A lone tryptophan, set in a helix among leucines and other nonpolar residues, marks the binding site on this target, an antitoxin Xre-like helix-turn-helix domain-containing protein from Gammaproteobacteria.

Target sequence: MTARTREQPDPAMVLSKAVLNAARQLTLRQDELGRVLGVHRSAITRLKKNLDLQPDSKQGELALLLIRAARALFALTGGDEDWIRHFMRSPNHLTDV

The starting design is a 65-residue minibinder with three helices: MSSEEAFISVLTRALALAFGLSEEEKKRLRKEFEEAVKNTGSYREAFEKAFKAAVKIREEKEKKQ

In silico complex, binder last:
Amino acid sequence: MTARTREQPDPAMVLSKAVLNAARQLTLRQDELGRVLGVHRSAITRLKKNLDLQPDSKQGELALLLIRAARALFALTGGDEDWIRHFMRSPNHLTDV
Amino acid sequence: MSSEEAFISVLTRALALAFGLSEEEKKRLRKEFEEAVKNTGSYREAFEKAFKAAVKIREEKEKKQ
């Protein structure tokens, strides 16, 4: 039975959900998110299952910055995910390296 | 390619798209982001500086018209 607590939610679960939502908003594939966080795409698969990204980790720090960028884009574009998706895919910068 | 380079590239692209920057303005923003990482040693401070630079570029482009 999932305990319903009025206390603070698990920070790792909150961060994990936020970074996955940010990646969706920025239309990042799993391999692109992996490159940003410095992990293989298989680690992203595990992240989706376990929701255990630690805020104090290097990956957690990078995730927080990605979340801030996504929120800035959301504020500026009014949350138009189709517009963001189009522009994020047109020049695939990561394939140039 | 390093995780640092990927991080800078992805976030520079996102900022340039969000602020409607030209290719030349995007290249300048990337250099400022890279310099900020080197000078501060902090991704957080560097991103904040890059974000503010993008805002300033957009404001100058609009010329308040």
């Amino acid at each position: 039975m999932t305990a319903r607590t009025r206390e603070q939610p698990d920070p790792a679960m909150v961060l994990s959900k936020a970074v996955l939502n940010a990646a969706r908003q920025l239309t990042l594939r799993q391999d692109e998110l992996g490159r940003v966080l410095g992990v293989h795409r298989s680690a992203i698969t595990r992240l989706k299952k376990n929701l255990d990204l630690q805020p104090d980790s290097k990956q957690g720090e990078l995730a927080l910055l990605l979340i801030r960028a996504a929120r800035a884009l959301f504020a500026l574009t009014g949350g138009d995910e189709d517009w963001i998706r189009h522009f994020m895919r047109s020049p695939n910068h990561l394939t140039d390296v | 390619m390093s995780s640092e380079e990927a991080f800078i590239s992805v976030l520079t692209r996102a900022l340039a798209l969000a602020f409607g920057l030209s290719e030349e303005e995007k290249k300048r923003l990337r250099k400022e982001f890279e310099e900020a990482v080197k000078n501060t040693g902090s991704y957080r401070e560097a991103f904040e500086k890059a974000f503010k630079a993008a805002v300033k570029i957009r404001e100058e482009k609009e010329k308040k018209q």

Every structure and outcome here comes from computer modelling, and none has been checked in the laboratory.

At the start, the binder's first helix runs from the target's Arg35 and Val36 to its Phe87 and Met88, while the third lies along the target's Leu62 to Ala72. Each round swaps binder residues in the running best, initially the starting design, and is judged against it.

## Round 1: Leu11 and Arg58

Q: What happens with Leu11 to Met in the binder's first helix and Arg58 to Lys in its third?

A: The pair is predicted to be neutral, and neither swap is kept. Leu11 only grazes the target's Leu66 and Ala69, whereas the flexible methionine rests on Ala69. The binder shifts and its Phe7 leaves the target's Val36, perhaps offsetting that gain. Binder position 58 has no lasting contact either way.

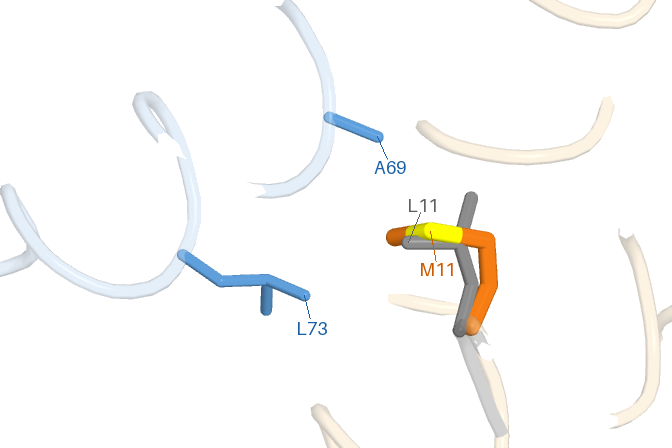
Leu11 to Met near the target's Ala69 and Leu73, with the old binder laid onto the new pose, the old side chain gray, the new one orange and target residues blue. Throughout, dashed lines are the polar contacts of just the one model drawn; a bond that most other predictions lack is treated as absent in the text.

## Round 2: Tyr43

Q: How does Tyr43 to Ala, in the third helix, fare?

A: Computed binding stays about level, so tyrosine remains. Its ring lies on the target's Leu62, while alanine just brushes Leu62 and Leu65. The binder resettles, bringing its Leu11, Ala18 and Phe47 against the target's Leu66, Leu76 and Leu65 respectively, though Phe7 loses Val36. The added packing may compensate for the missing ring.

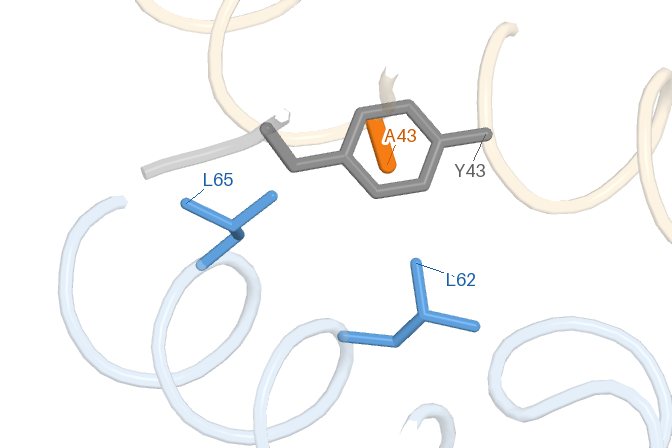
Tyr43 to Ala beside the target's Leu62 and Leu65.

## Round 3: Ala6 and Arg30

Q: What follows from Ala6 to Ser in the first helix and Arg30 to Tyr in the second?

A: The swaps are predicted to be tolerated, without advantage, and are set aside. Serine is small enough to sit against the target's Arg35 as alanine does, and neither residue 30 holds a contact. A shift brings the binder's Leu11 onto the target's Leu65 and Leu66, to no evident benefit.

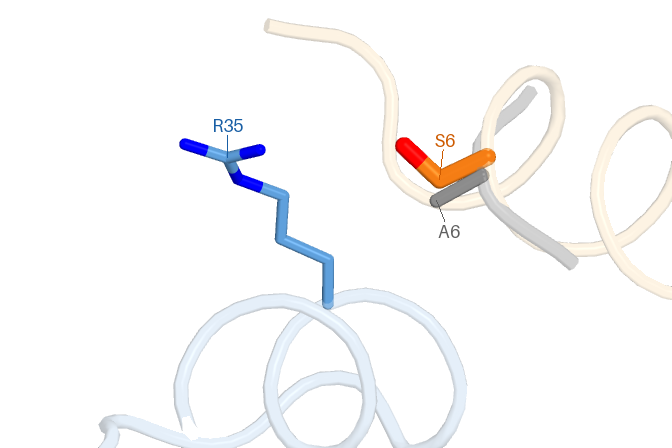
Ala6 to Ser by the target's Arg35, with the old binder laid onto the new pose.

## Round 4: Met1

Q: What does Met1 to Trp do at the binder's N-terminus?

A: Predicted binding is essentially unchanged, and methionine stays. Neither side chain makes steady contact with the target from this loop, so the large ring presumably has nothing to bury itself against.

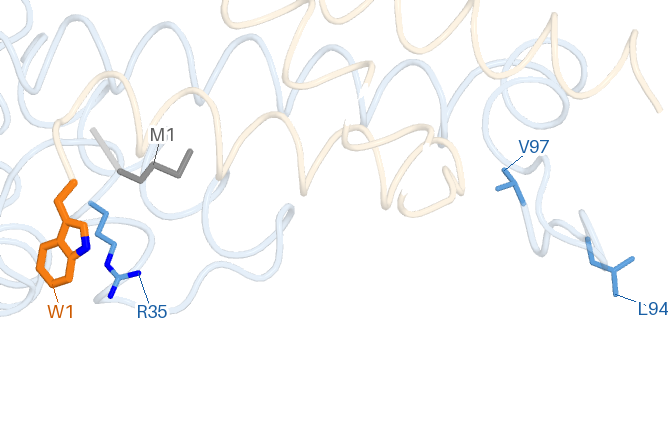
Met1 to Trp, with the target's Arg35, Leu94 and Val97.

## Round 5: Phe7

Q: What is the effect of Phe7 to Ile in the first helix?

A: The swap is predicted to be neutral and is not adopted. Phenylalanine touches the target's Val36 and Leu65, while isoleucine, in a shifted pose, touches Val36 and Leu62. This aliphatic patch seems to accept either hydrophobic shape.

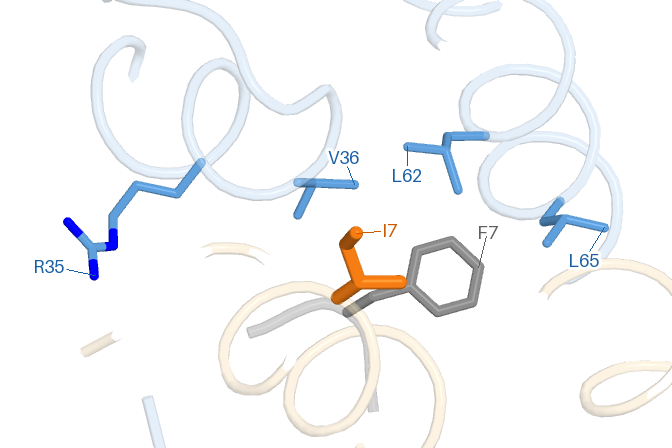
Phe7 to Ile among the target's Arg35, Val36, Leu62 and Leu65.

## Round 6: Lys26

Q: How does the design respond to Lys26 to Met in the second helix?

A: Predicted binding is much stronger, and this becomes the running best. Neither side chain has a stable target contact, so the effect looks indirect. The binder shifts: its Ser3 adds a hydrogen bond to the backbone of the target's Gly38, and its Leu11 settles on the target's Leu65 and Leu66, while Phe7 gives up Val36. Removing a charge may let it seat better, but similar Leu11 packing brought no gain in round 3, so the contacts explain this only partly.

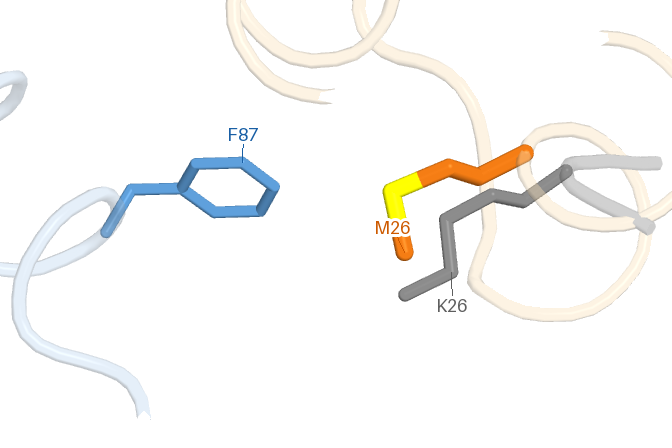
Lys26 to Met, with the target's Phe87.

## Round 7: Phe7 and Phe51

Q: What comes of Phe7 to Tyr in the first helix with Phe51 to Ala in the third?

A: Together they are predicted to be highly damaging, and both are dropped. In the running best, Phe7 lies on the target's Leu62 and Leu65, and Phe51 covers its Ala72. The variant cannot be placed reliably on the target. A hydroxyl among leucines could be costly, as could losing the ring over Ala72, and this round cannot separate the two.

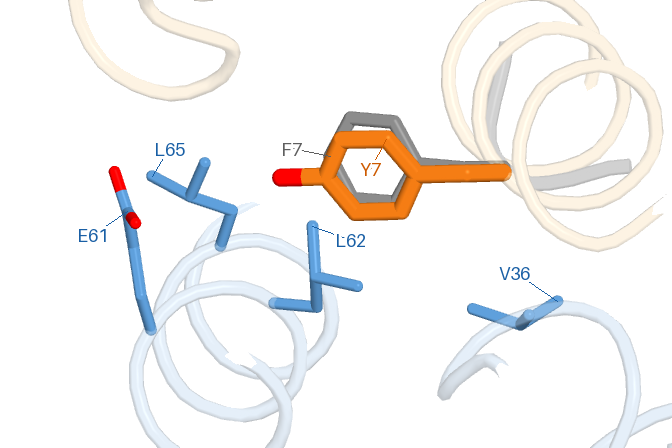
Phe7 to Tyr near the target's Val36, Glu61, Leu62 and Leu65, with the variant laid onto the earlier design's pose.

## Round 8: Tyr43

Q: Where does Tyr43 to Lys, in the third helix, lead?

A: Computed binding goes down, so tyrosine is retained. Lysine still lies against the target's Leu62. Elsewhere, the binder's Ala14 reaches the target's Leu26, and its Leu17 trades the target's Ile84 for Met88. Since alanine was tolerated here in the starting design, the cost may lie in putting a positive charge beside a leucine and near the target's Lys58.

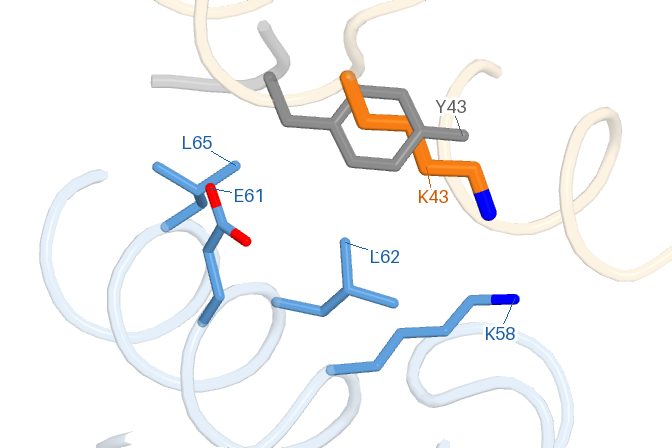
Tyr43 to Lys, with the target's Lys58, Glu61, Leu62 and Leu65.

## Round 9: Ala14 and Phe19

Q: What do Ala14 to Ile and Phe19 to Tyr, both in the first helix, do?

A: The variant is expected to be a stronger binder and takes over as the running best. Alanine scarcely reaches the target's Leu26, Ala69 and Leu73, whereas isoleucine fits against them all. Tyr19 keeps phenylalanine's contact with the target's Leu76, and the binder's Met1 picks up the target's Val97. Filling the nonpolar hollow by position 14 is a plausible cause, though neither swap is tested alone.

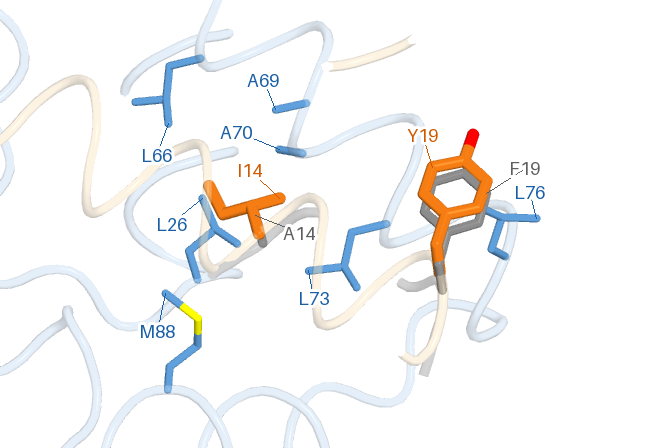
Ala14 to Ile and Phe19 to Tyr, with target residues including Leu26, Ala69, Leu73 and Leu76.

## Round 10: Tyr43

Q: What results from Tyr43 to Trp in the third helix?

A: Predicted binding is weaker, and the swap is discarded. Tyrosine now lies on the target's Lys58 and Leu62, while tryptophan lies on Leu62 and Leu65. The binder's Phe7 regains the target's Val36, but Met1 loses Val97. With alanine tolerated earlier, this position seems to have little need of bulk, and the wider ring may fit awkwardly.

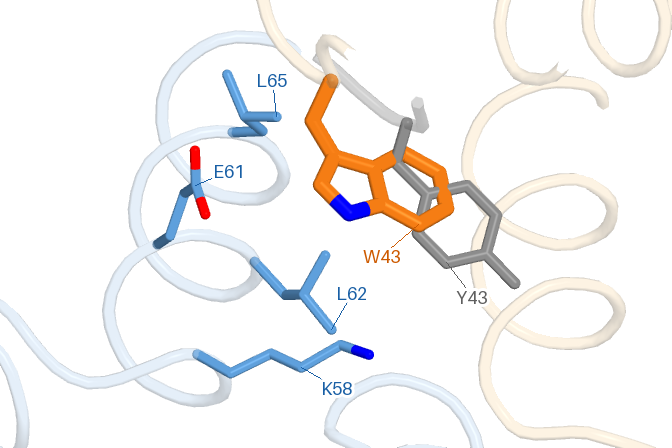
Tyr43 to Trp beside the target's Lys58, Glu61, Leu62 and Leu65.

## Round 11: Leu11

Q: How does Leu11 to Phe, in the first helix, turn out?

A: It is predicted to be severely deleterious, so leucine stays. Leu11 nestles against the target's Leu65 and Leu66, and with phenylalanine no convincing complex emerges. Methionine was accepted here in round 1, suggesting room for a pliable chain but not a rigid ring.

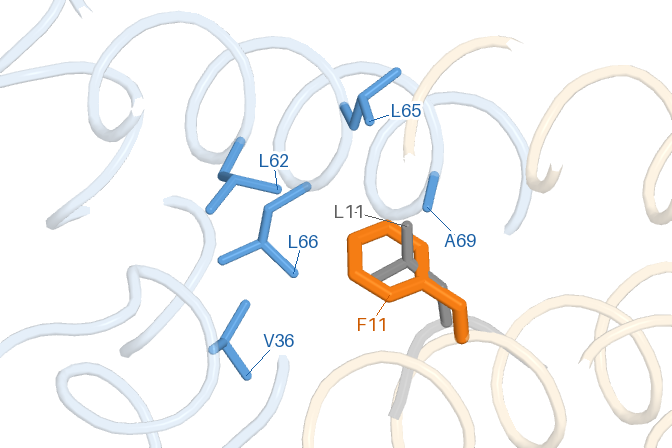
Leu11 to Phe, with the target's Val36, Leu62, Leu65, Leu66 and Ala69.

## Round 12: Met1

Q: What about Met1 to Gln at the N-terminus?

A: Computed binding hardly moves, and the running best stands. Glutamine touches the target's Val97 just as methionine does. Together with the earlier tryptophan, this suggests that side-chain chemistry matters little at the binder's tip.

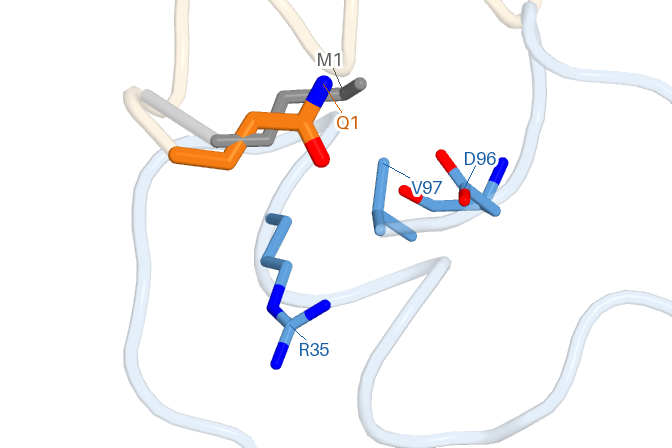
Met1 to Gln near the target's Arg35, Asp96 and Val97.

## Round 13: Arg30

Q: What does Arg30 to Tyr, in the second helix, do by itself?

A: It is predicted to be beneficial and joins the running best. Arginine skims the target's Leu94, tyrosine has no persistent contact, and the binder's Met1 loses the target's Val97, so the contacts do not account for the gain. The same swap appeared in the neutral pair of round 3, so its value may depend on the rest of the sequence.

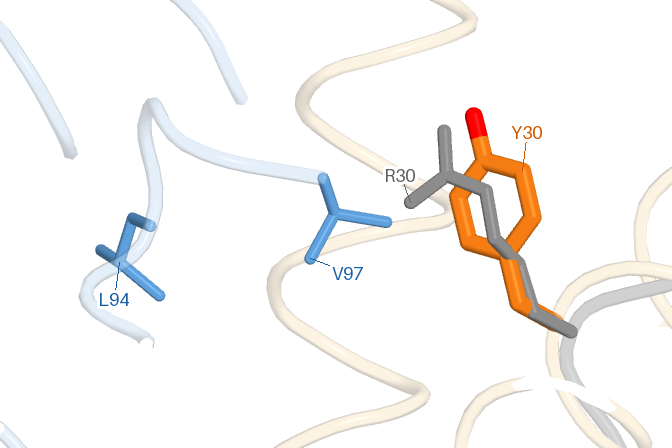
Arg30 to Tyr, with the target's Leu94 and Val97.

## Round 14: Tyr30 and Phe47

Q: What happens with Tyr30 to Asp in the second helix and Phe47 to Ile in the third?

A: The variant is expected to be a far weaker binder, and neither swap is kept. Beforehand, Tyr30 has no steady contact, while Phe47 spreads across the target's Leu65, Arg68 and Ala69. Afterwards, the binder's placement is uncertain. Isoleucine may be too short to cover that surface, but aspartate, which is charged and a poor helix former, could also be responsible.

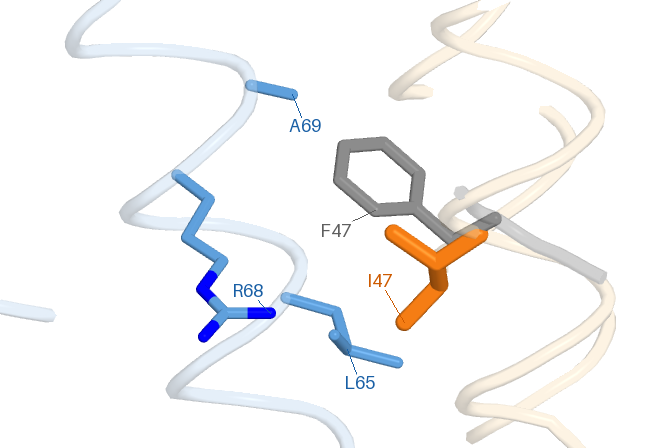
Phe47 to Ile by the target's Leu65, Arg68 and Ala69, with the variant laid onto the earlier design's pose.

## Round 15: Tyr19

Q: What is the outcome of Tyr19 to Arg in the first helix?

A: Computed binding goes down sharply, so tyrosine remains. Its ring rests on the target's Leu76, as phenylalanine's did, whereas the arginine variant has no dependable binding arrangement. That leucine probably suits an uncharged ring better than a charged side chain.

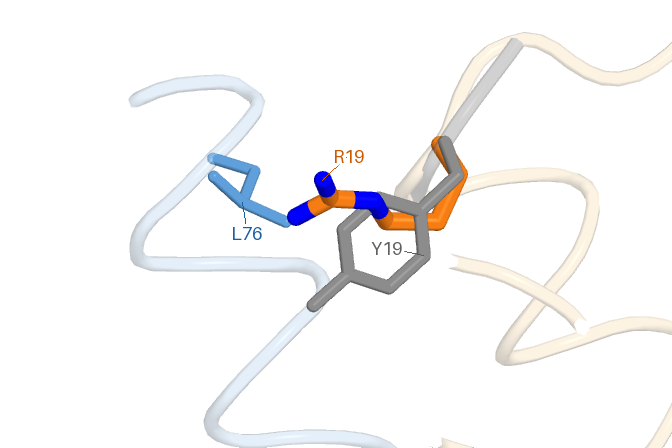
Tyr19 to Arg by the target's Leu76, with the variant laid onto the earlier design's pose.

## Round 16: Arg13 and Leu17

Q: How do Arg13 to Lys and Leu17 to Met, both in the first helix, fare?

A: The pair is predicted to be advantageous and is carried forward. Arginine lies on the target's Phe87 and Asn92, and lysine on Phe87, Met88 and Leu94. Methionine keeps leucine's contacts with the target's Leu73, Trp83, Ile84 and Phe87 and adds Met88. The binder's Thr12 and Met26 also meet the target's Leu94 and Phe87 respectively. Slender, flexible chains may mould better to this nonpolar region, though neither swap can be credited alone.

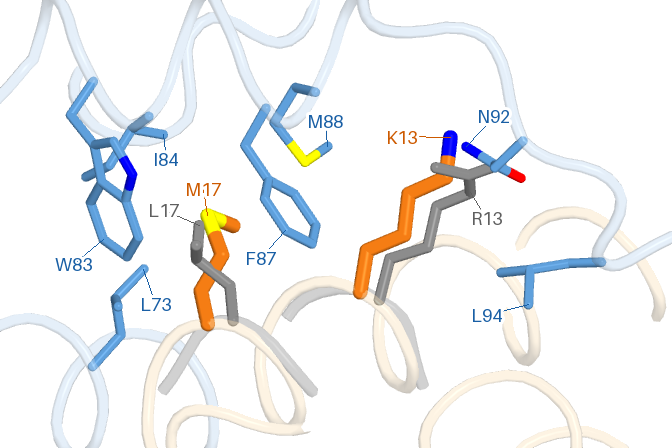
Leu17 to Met and Arg13 to Lys, with target residues including Trp83, Phe87, Met88 and Leu94.

## Round 17: Ala6 and Lys13

Q: What follows from Ala6 to Gly and Lys13 to Ile in the first helix?

A: Predicted binding is much weaker, and both are dropped. Alanine sits against the target's Arg35, but glycine only brushes Arg35 and Val36. Lysine's packing on the target's Phe87, Met88 and Leu94 gives way to glancing contact with Met88, His93 and Leu94.

The binder's Ser3 still touches the target's Gly38 but loses its hydrogen bonds to the Arg35 and Gly38 backbone. Binder Thr12 leaves Leu94, while Phe7 regains Val36. Glycine may loosen the helix and isoleucine may lack reach, and either could contribute.

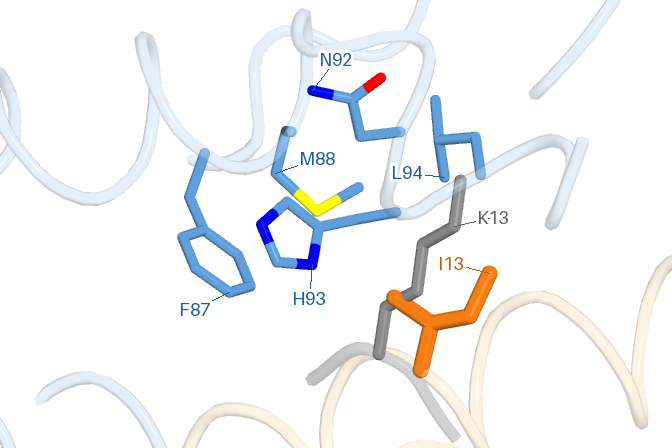
Lys13 to Ile, with the target's Phe87, Met88, Asn92, His93 and Leu94.

## Round 18: Ala16

Q: What is the effect of Ala16 to Leu in the first helix?

A: The swap is predicted to be very damaging, so alanine stays. Leucine presses on the target's Phe87, which alanine hardly touches. However, the binder's Met26 loses Phe87 and its Lys13 loses the target's Leu94, although Tyr43 regains the target's Lys58. The added bulk probably crowds out better packing.

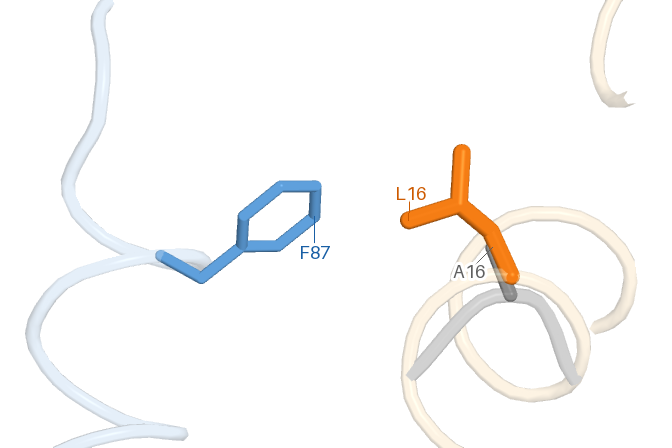
Ala16 to Leu beside the target's Phe87.

## Round 19: Leu15

Q: What does Leu15 to Phe do in the first helix?

A: It is predicted to be neutral and is not taken up. Leucine has no regular target contact, whereas the ring reaches the target's Ala69. Meanwhile the binder's Leu11 loses the target's Leu65 and its Phe51 loses Ala72, so the changes may cancel out.

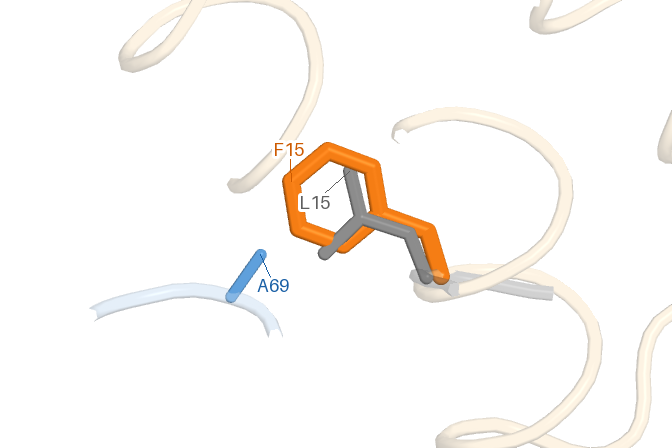
Leu15 to Phe near the target's Ala69.

## The overall best

The best design is the one from round 16: MSSEEAFISVLTKILAMAYGLSEEEMKRLYKEFEEAVKNTGSYREAFEKAFKAAVKIREEKEKKQ

It carries Arg13 to Lys, Ala14 to Ile, Leu17 to Met, Phe19 to Tyr, Lys26 to Met and Arg30 to Tyr. Its predicted binding is far stronger than the starting design's, and its interface is modelled with confidence.

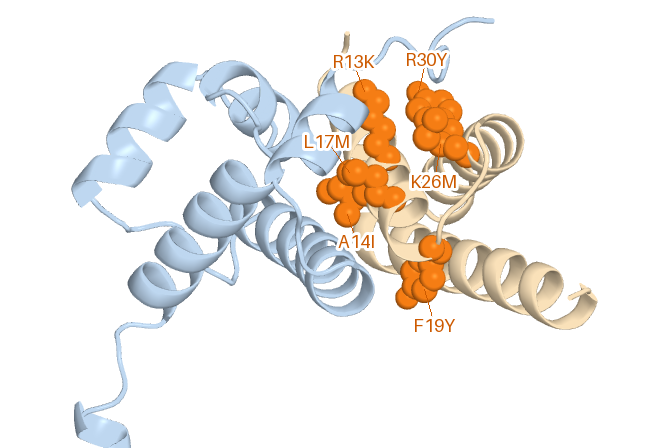
The whole final complex, with the target pale blue, the binder pale orange and side chains that differ from the start as orange spheres.

## What this target wants

The predictions favor a largely nonpolar interface carried by the binder's first helix. Ser3 hydrogen-bonds to the backbone of the target's Arg35 and Gly38, with a small residue at 6 beside Arg35. Hydrophobic side chains at 7, 10 and 11 cover the target's Leu28, Val36, Leu62, Leu65 and Leu66. Isoleucine at 14 fills the space by the target's Leu26, Ala69 and Leu73, flexible Lys13 and Met17 fit the region around its Trp83, Phe87 and Met88, and an aromatic ring at 19 covers its Leu76.

In the second helix, the predictions prefer methionine at 26 and tyrosine at 30, both of which touch the target's Leu94 in the final model. In the third, they support keeping Tyr43, Phe47 and Phe51 along the target's Leu62 to Ala72, though the phenylalanines were changed only in paired swaps.

They argue against phenylalanine at binder position 11, leucine at 16, arginine at 19, and lysine or tryptophan at 43. Also disfavored, with the cause unresolved, are Tyr7 with Ala51, Asp30 with Ile47, and Gly6 with Ile13. Extra bulk appears useful where there is a gap to fill, but not where it displaces neighboring contacts.